# Designing an antibody against a VRR-NUC domain-containing protein

Target, a VRR-NUC domain-containing protein: MNKILGKIKRSYKPNEHDEQSKVVEFCRWNNIPIFAIPNGAWIPIKNHVMRSKYINKLKREGMSPGVPDLCIPVPNGEFHGLYIEMKVKGGFLREEQKKWIKELNRQGYKAIVCYSADEAMQIIEDYMKDM

Starting antibody Fv, with heavy (H:) and light (L:) chains each numbered sequentially: VH: DVQLQESGPSLVKPSQTLSLTCSVTGDSVTSGFWSWIRKFPGNRLEYMGYVRPDGGATYNPSLKSRISITRDTSKNQYYLDLNSVTTEDTATYYCANLLLNYWGQGTLVTVSA VL: DIVLTQSPATLSVTPGNSVSLSCRASQSIQELLHWYQQKSHESPRLLIKAVDALMSGIPSRFSGSGSGTDFTLSINSVETEDFGMYFCQQSFSSPTTFGGGTKLEIK

The predicted pose of the binder on its target:
């Protein structure tokens, strides 16, 4: 039974949603403050013109392309806070993402890219130890 | 601005404890993170650890069994104790803030029989 | 621990010429790489944070570049006060570590 189920479920690659969800769950379990910046949030408007108007409204309200996916708003001794851009293995940073990561690091935040939940959780554990 | 000044012995015998003091002026030792770094002969730098605002400390794992970093808030000082020293602990010892943009002048400590 | 390898170990230059100093990390440290200068009989001085952010008071002839594992400190038109040791440091992973240094000396 288990052998057959294991073979059926092979070769699935993790997606960013699943990996990001693991990171958030880990933080919540450990009472680590975390929030998401959902710049690519689903917009349930099929009409192209109306969708564009809604996106422009969000941008006027401060939605900023390229801001990292996750923020832990907890200072440690070295940094003002931690931002994490979640990618799957082989993913690429867009120019807007590179610019935000660079600016956040210049401003004294730790801003990094993680390619798995395991990597992100290790970074978070290390970050929280420097408190 | 912030100034840091190391003090302590320049010669320590093997197996003894190396003890140094850092005096801080221009900031409170209780409100920041305060580090010890050392530079070996041959110019290799090693980050040793720091004291936190809560009074605890964080150490480089390579030194964890031998190192203690403490503070005295009434004197605005913090301290390094390195136990069971050997000649390999001969180095110039620096105190610095955690961001490493303010450093003391450094003090050479020689470990020799 | 993340190893930072600096090269060359010694770099001889005539004042007025430009140089580049290399720092290579044993694994990606993204952009969490910093540069320090230490002149003879002085304490280390932070020059550049996060690859390319010059600290206040650092001359614009200093610049930094790179990401991931390969980083460069560049000095355009070296001046006599620039001679000394240069170290890179990573703050990506604990413990923070330093490179072995490059000695910049007069040719």

All structures and binding effects described here are predictions, not measurements.

## Design 1: H:L99V/L:L32Y

What happens with a smaller valine in CDR-H3 and a larger tyrosine in CDR-L1?

Result: Predicted affinity is much lower than for the starting design. Originally, H:Leu99 rests against the target's Glu78, and L:Leu32 against its Phe79, Lys110 and Ile112 (target residues carry no prefix). The mutant cannot be placed reliably on the target. Either change could spoil a close fit, and their effects cannot be separated. Neither is kept.

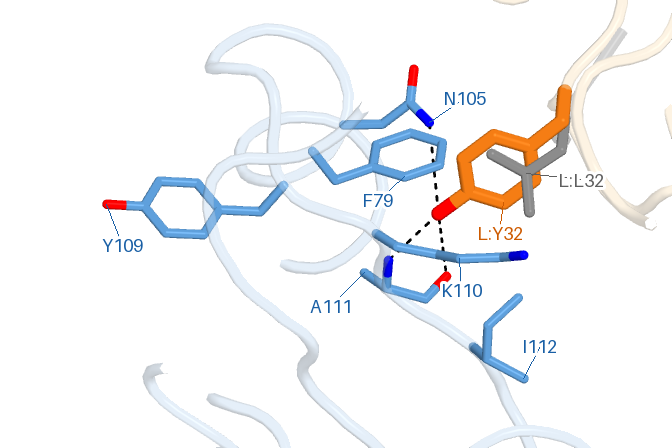
L:L32Y near Phe79, Lys110 and Ile112, with the old side chain gray, the new one orange and target residues blue. Throughout, dashed lines are the polar contacts of just the one model drawn; the discussion ignores those that don't recur across predictions.

## Design 2: L:F92Q

Can polar glutamine stand in for phenylalanine in CDR-L3?

Result: The mutation is predicted to destabilize the complex greatly. L:Phe92 lays its ring against Ile112 and Ile123 while its backbone hydrogen-bonds to Lys110. Glutamine could offer the same backbone bond, but is a poor cover for two isoleucines. That probably explains why no dependable binding pose emerges. Phenylalanine stays.

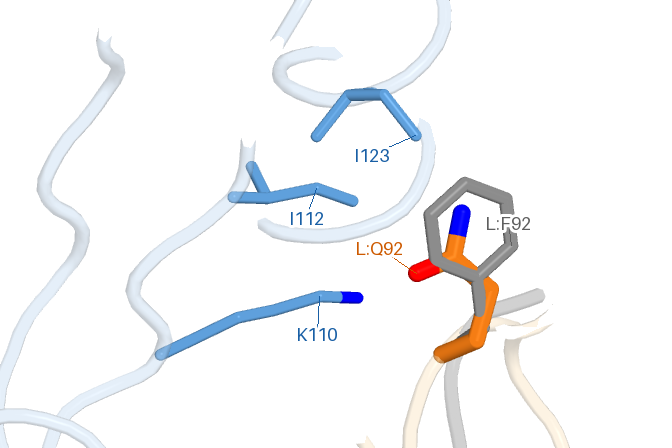
L:F92Q with the target's Lys110, Ile112 and Ile123.

## Design 3: H:R52V

What if a long, charged arginine in CDR-H2 becomes valine?

Result: Predicted affinity is lower, and the mutation is dropped. H:Arg52 lies against Met131, the target's last residue, and hydrogen-bonds to its backbone. Valine has neither the reach nor a side-chain donor for that bond. This is a plausible cause, although the mutant's placement is too uncertain to confirm it.

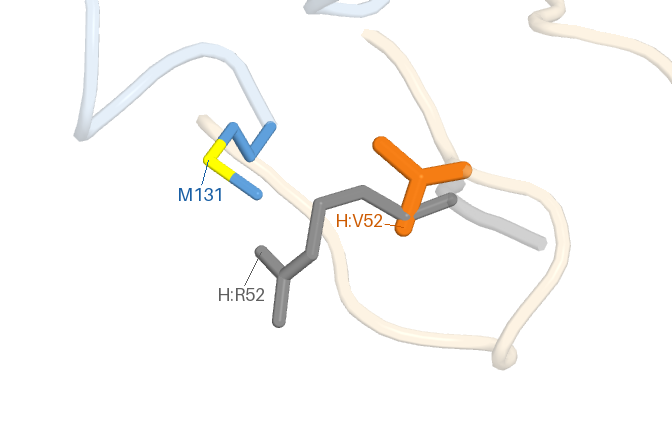
H:R52V beside the target's Met131.

## Design 4: H:L99I/L:A50K

How does isoleucine in CDR-H3 fare together with lysine in CDR-L2?

Result: The pair is predicted to destabilize the complex severely, and no trustworthy pose is found. In the starting design, H:Leu99 touches Glu78 and the small L:Ala50 sits against Asn105 in a target helix. Isoleucine branches closer to the backbone than leucine, while lysine adds length and charge near Lys102 and Arg106. Either could be responsible, and both are discarded.

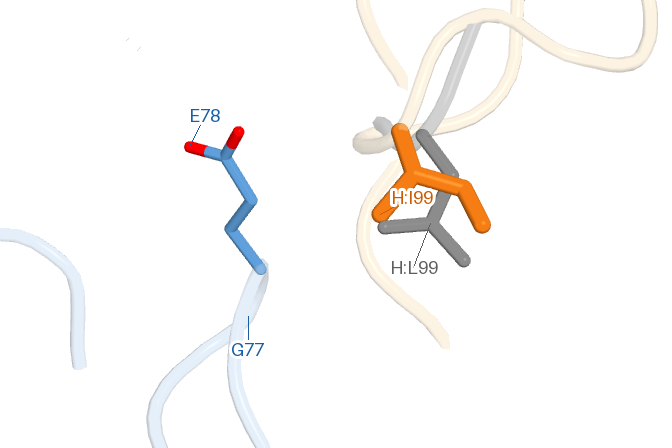
H:L99I near Gly77 and Glu78, with the variant laid onto the earlier design's pose.

## Design 5: L:S91E

Does CDR-L3 accept glutamate in place of a serine?

Result: Predicted affinity falls. L:Ser91 makes a hydrogen bond to Glu78 and another, through its backbone, to Lys110. Glutamate would put a negative charge next to the already negative Glu78. Repulsion is a reasonable inference, though the mutant has no well-defined pose. The starting design remains the best design so far.

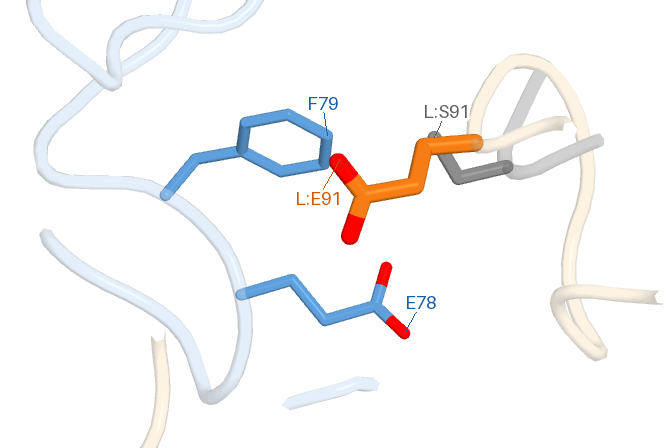
L:S91E with the target's Glu78 and Phe79.

## Design 6: L:L32R

What does arginine do at the CDR-L1 leucine?

Result: Predicted affinity is far lower, so leucine stays. L:Leu32 fits against Phe79, Ile112 and Lys110, a largely nonpolar patch with a positive charge beside it. Arginine is likely too long and too charged for this spot, and its binding pose is unresolved. Together with the tyrosine in Design 1, this suggests a preference for a compact hydrophobic side chain.

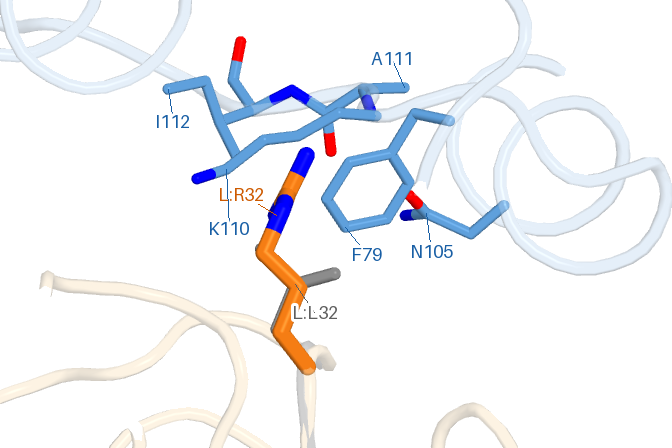
L:L32R near Phe79, Lys110 and Ile112, with the variant laid onto the earlier design's pose.

## Design 7: H:F33Y

What difference does one added hydroxyl make in CDR-H1?

Result: The mutation is predicted to stabilize the complex. H:Phe33 leans on Gly77 in a target loop. H:Tyr33 keeps that contact and also reaches Asp130, near the target's C-terminus. The slightly longer side chain, whose polar tip suits an acidic neighbor, probably helps by spanning both segments. This becomes the best design so far.

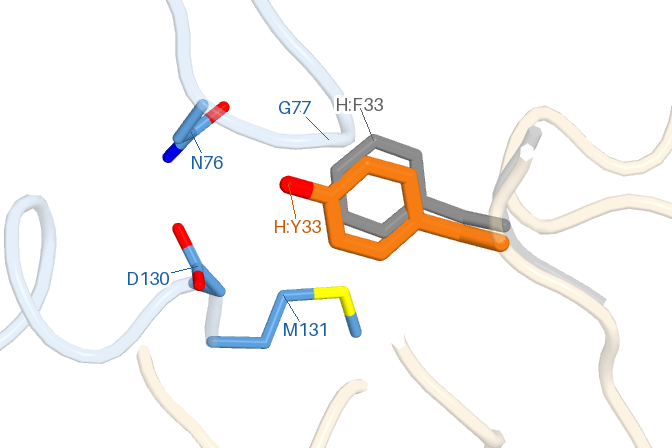
H:F33Y with the target's Asn76, Gly77, Asp130 and Met131.

## Design 8: H:Y50I

Can isoleucine replace the tyrosine at position 50 of CDR-H2?

Result: Predicted affinity drops sharply relative to Design 7. H:Tyr50 hydrogen-bonds to the backbone of Asp130. Isoleucine has no hydroxyl for such a bond and lacks the ring's broad face. The mutant cannot be positioned with confidence, so these losses are only a likely explanation. Tyrosine is retained.

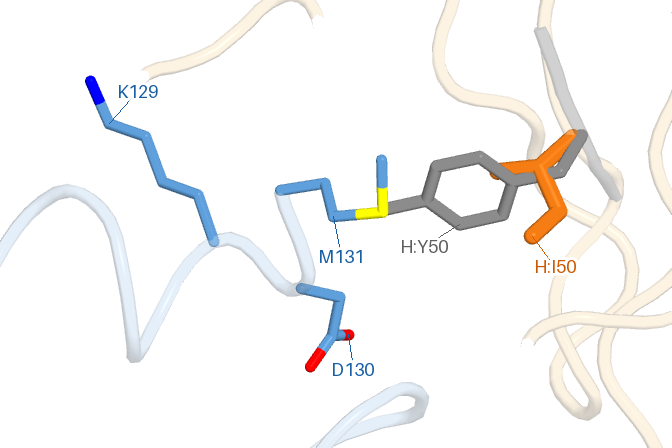
H:Y50I near Lys129, Asp130 and Met131, with the variant laid onto the earlier design's pose.

## Design 9: L:S94M

What follows when another CDR-L3 serine becomes methionine?

Result: The change is predicted to destabilize the complex and is not kept. Neither L:Ser94 nor L:Met94 touches the target consistently here. Elsewhere, L:Glu31 gains packing against Lys102, but L:Phe92 loses its contact with Ile123. The larger side chain may disturb its own loop and so weaken a neighbor's hydrophobic contact.

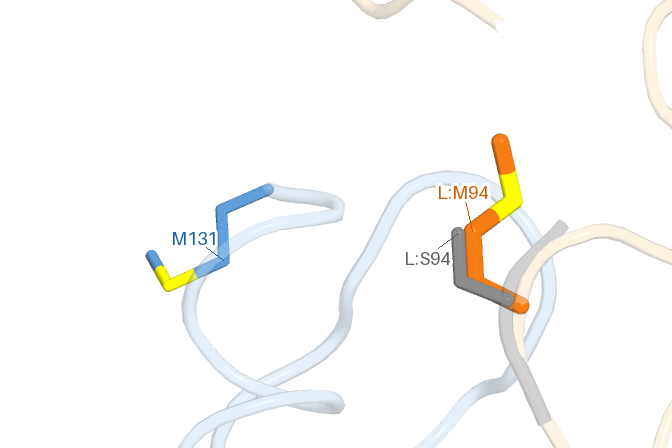
L:S94M with the target's Met131.

## Design 10: H:Y50L/L:S94T

How do leucine in CDR-H2 and threonine in CDR-L3 perform together?

Result: Predicted affinity is much lower, and no convincing pose is obtained. Leucine removes the hydroxyl available for H:Tyr50's bond to the Asp130 backbone, while threonine replaces a serine with no stable target contact. The resemblance to Design 8 points toward the lost tyrosine, but threonine's share is unknown. Design 7 still leads.

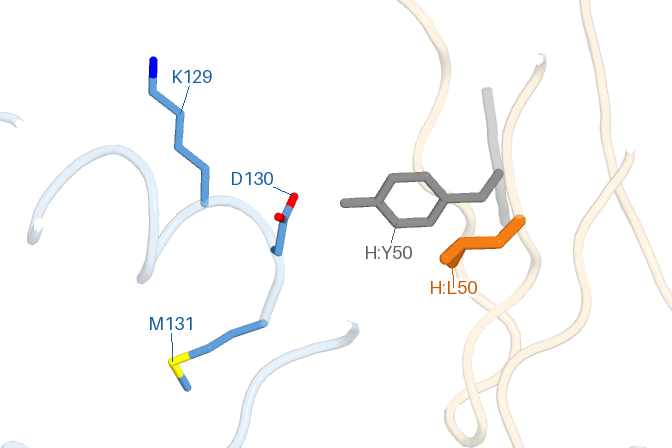
H:Y50L with the target's Lys129, Asp130 and Met131.

## Design 11: L:A53Q/L:S91E

What if glutamate at L:91 is accompanied by glutamine in CDR-L2?

Result: This combination is predicted to destabilize the complex, and is set aside. L:Gln53 rests on Arg106 as alanine did. L:Glu91 preserves the backbone bond to Lys110 but brings its charge close to Glu78, supporting the repulsion suspected in Design 5. Also lost are the packing of L:Leu32 on Phe79 and L:Ala50 on Asn105, and a salt bridge from L:Asp52 to Arg106. Glutamine's own effect is not isolated.

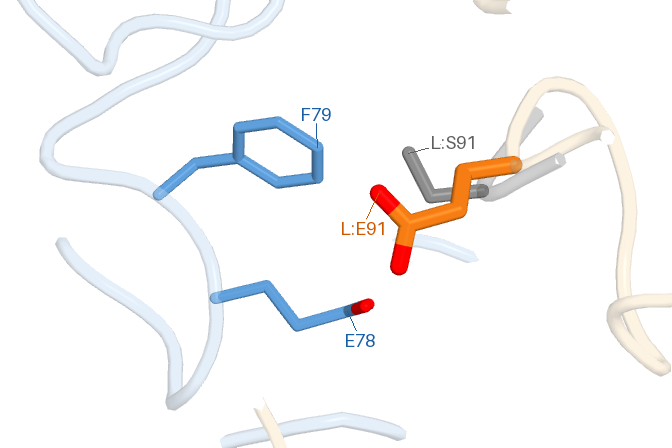
L:S91E with the target's Glu78 and Phe79.

## Design 12: H:L99P

What does proline do in the short CDR-H3?

Result: Predicted affinity is much higher than for Design 7. H:Pro99 packs against Glu78 just as leucine did, and the new contacts appear elsewhere. H:Tyr33 now touches Asn76, and the framework residue L:Lys49 hydrogen-bonds to the Arg106 backbone. Proline restricts backbone rotation, so it may hold the loop in a shape that seats both chains better. It joins H:Tyr33 in the best design so far.

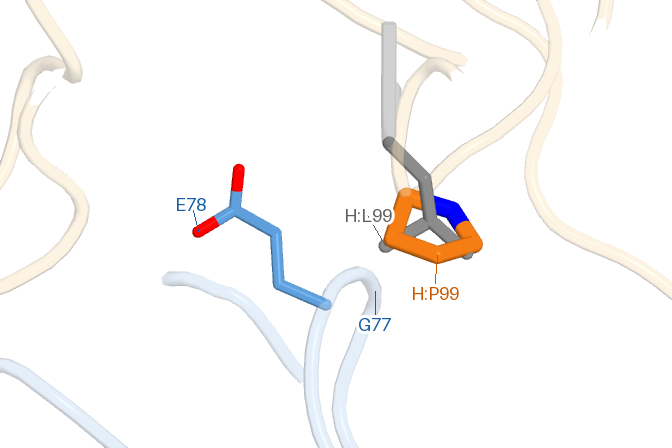
H:L99P with the target's Gly77 and Glu78.

## Design 13: H:Y33G/L:S93Q

What happens when the CDR-H1 tyrosine becomes glycine and a CDR-L3 serine becomes glutamine?

Result: Together, the mutations are predicted to stabilize the complex further, making this the best design so far. Where H:Tyr33 packed on Asn76 and Gly77, H:Gly33 forms a backbone-to-backbone hydrogen bond with Gly77. L:Gln93, like serine, only grazes Lys110 and Asp126.

CDR-H2 also changes partners. H:Tyr50 leaves Asp130 to bond with the Asn76 backbone and lie against Gly77, while H:Arg52 moves its backbone-directed bond from Met131 to Asp130. Removing the ring may let the target loop approach more closely, a different fit from the one tyrosine provided. Neither mutation is tested alone, so the credit belongs to the pair.

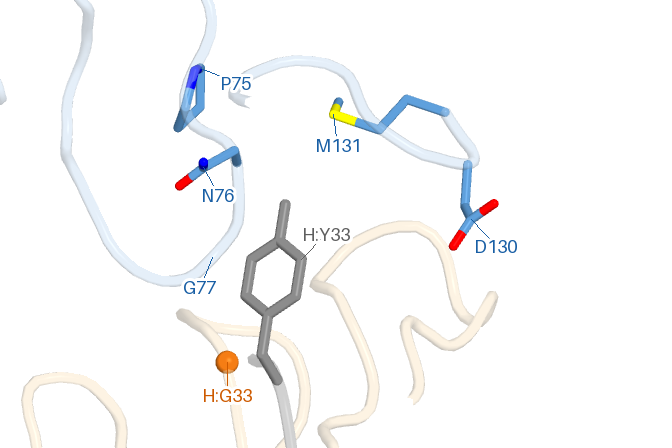
H:Y33G with the target's Asn76, Gly77, Asp130 and Met131.

## Design 14: H:R52L

In this new setting, can leucine take over from the CDR-H2 arginine?

Result: Predicted affinity is far lower than for Design 13. H:Leu52 still packs against Asp130 and Met131, but cannot make arginine's hydrogen bond to the Asp130 backbone. The H:Gly33 bond to Gly77 also disappears, as do the H:Tyr50 contacts with Asn76 and Gly77. Arginine seems to support this whole network, and it stays.

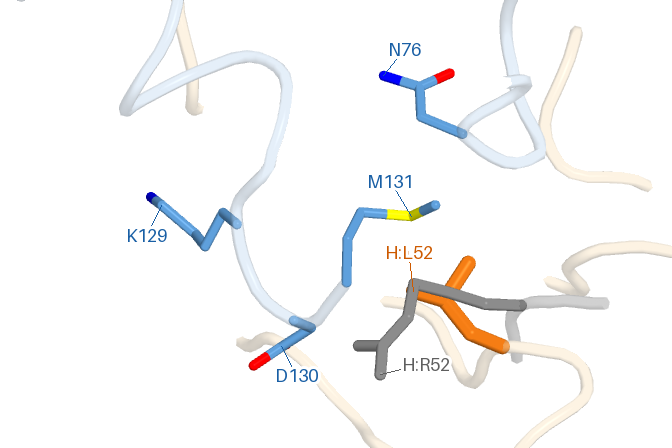
H:R52L with the target's Asn76, Lys129, Asp130 and Met131.

## Design 15: L:S94N

How does asparagine compare with serine at L:94?

Result: The swap is predicted to destabilize the complex, so serine remains. In Design 13, L:Ser94 hydrogen-bonds to Asp126 through both its backbone and its hydroxyl. L:Asn94 keeps the backbone bond and packs on Asp126, but its other bond goes to that residue's backbone. The hydroxyl may be a better partner for the aspartate, though the contacts alone do not clearly explain the decline.

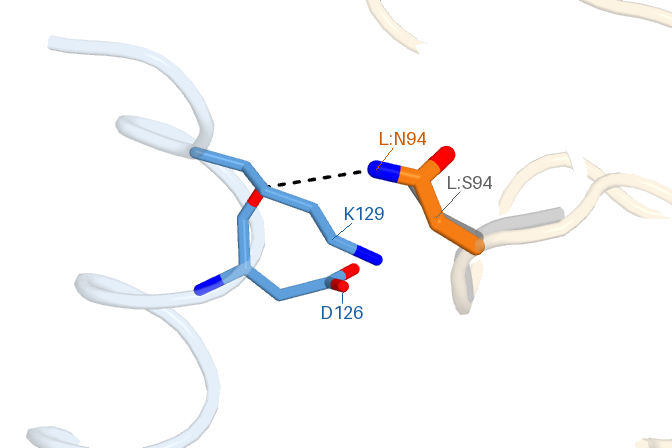
L:S94N with the target's Asp126 and Lys129.

## Design 16: H:Y59T

What if the tyrosine at position 59 of CDR-H2 shrinks to threonine?

Result: Predicted affinity is lower, and the mutation is not carried forward. H:Tyr59 only brushes Lys129 and Asp130, and threonine makes no lasting target contact. However, H:Tyr50 loses its packing on Gly77, and L:Ser94 loses a hydrogen bond to Asp126. The ring may matter mainly as a brace for other binder residues.

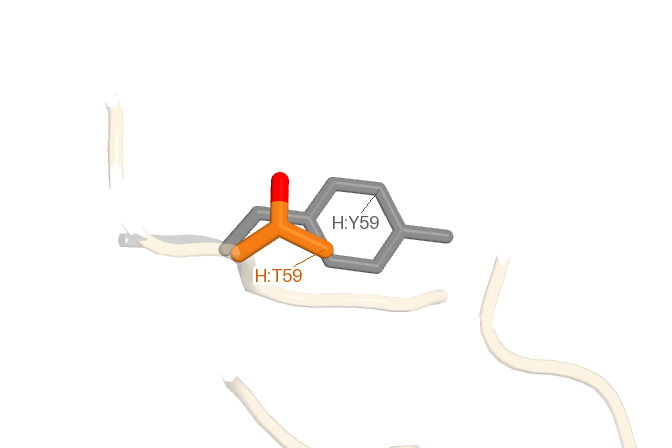
H:Y59T, with no target residue close enough to be drawn.

## Design 17: H:R52N

Can a shorter polar residue do the work of H:Arg52?

Result: Asparagine is predicted to destabilize the complex. It bonds to the Met131 backbone and packs on that residue, giving up arginine's hold on Asp130. H:Tyr50 returns from the Asn76 backbone to Asp130, and L:Ser94 shifts a hydrogen bond from Asp126 to Asp130. Hydrogen bonding survives, but arginine's length and charge apparently support a better arrangement. Arginine is kept.

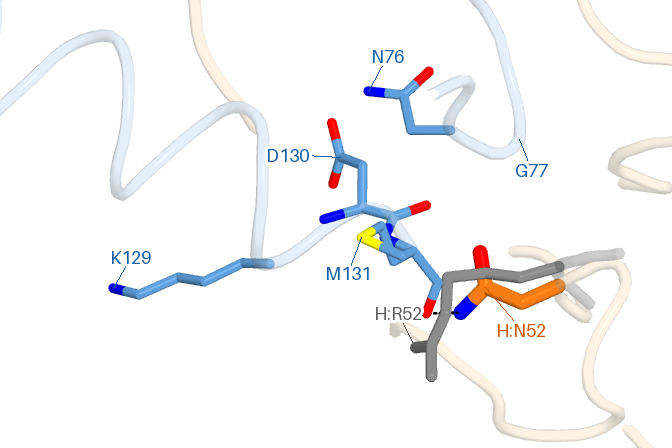
H:R52N with the target's Asn76, Gly77, Asp130 and Met131.

## What this target wants from a binder

Design 13 is the best overall. It differs from the start by H:F33G/H:L99P/L:S93Q, with much higher predicted affinity and a confidently modelled interface.

Final sequence: VH: DVQLQESGPSLVKPSQTLSLTCSVTGDSVTSGGWSWIRKFPGNRLEYMGYVRPDGGATYNPSLKSRISITRDTSKNQYYLDLNSVTTEDTATYYCANLPLNYWGQGTLVTVSA VL: DIVLTQSPATLSVTPGNSVSLSCRASQSIQELLHWYQQKSHESPRLLIKAVDALMSGIPSRFSGSGSGTDFTLSINSVETEDFGMYFCQQSFQSPTTFGGGTKLEIK

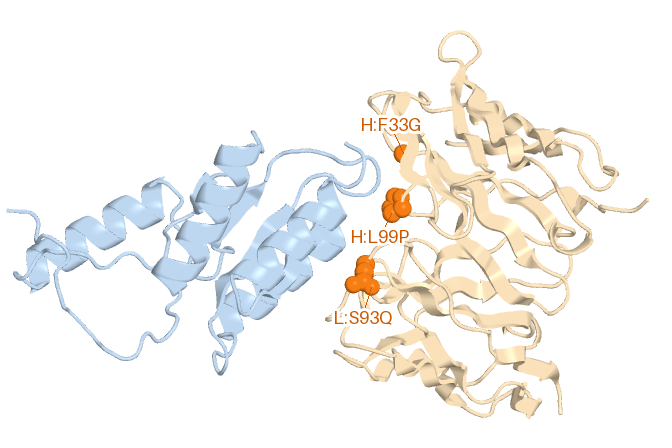
The final complex, with the target pale blue, the binder pale orange and side chains that differ from the start shown as orange spheres.

On the heavy chain, the predictions favor a close fit to the Asn76–Glu78 loop and the target's C-terminus. H:Gly33, introduced alongside L:Gln93, bonds directly to the Gly77 backbone. H:Tyr50 supplies a ring and a hydroxyl, and H:Arg52 a long hydrogen-bond donor that reaches the Asp130 backbone. H:Pro53 and H:Leu98 add packing on the loop. Proline at H:99 and tyrosine at H:59 appear to help mostly by positioning other residues.

On the light chain, the predictions favor compact, hydrophobic L:Leu32 and aromatic L:Phe92 against Ile112, with the phenylalanine also covering Ile123. Small serines suit L:91, beside Glu78, and L:94, which bonds to Asp126. L:Glu31 and L:Asp52 form salt bridges with Lys102, L:Gln30 bonds to the Val113 backbone, and L:Lys49 and L:Ala53 meet Arg106, though none of these five is tested alone.

The predictions argue against a negative charge at L:91, arginine at L:32, glutamine at L:92 and larger side chains at L:94. They also disfavor aliphatic replacements for H:Tyr50 and shorter ones for H:Arg52, even those that still touch the target.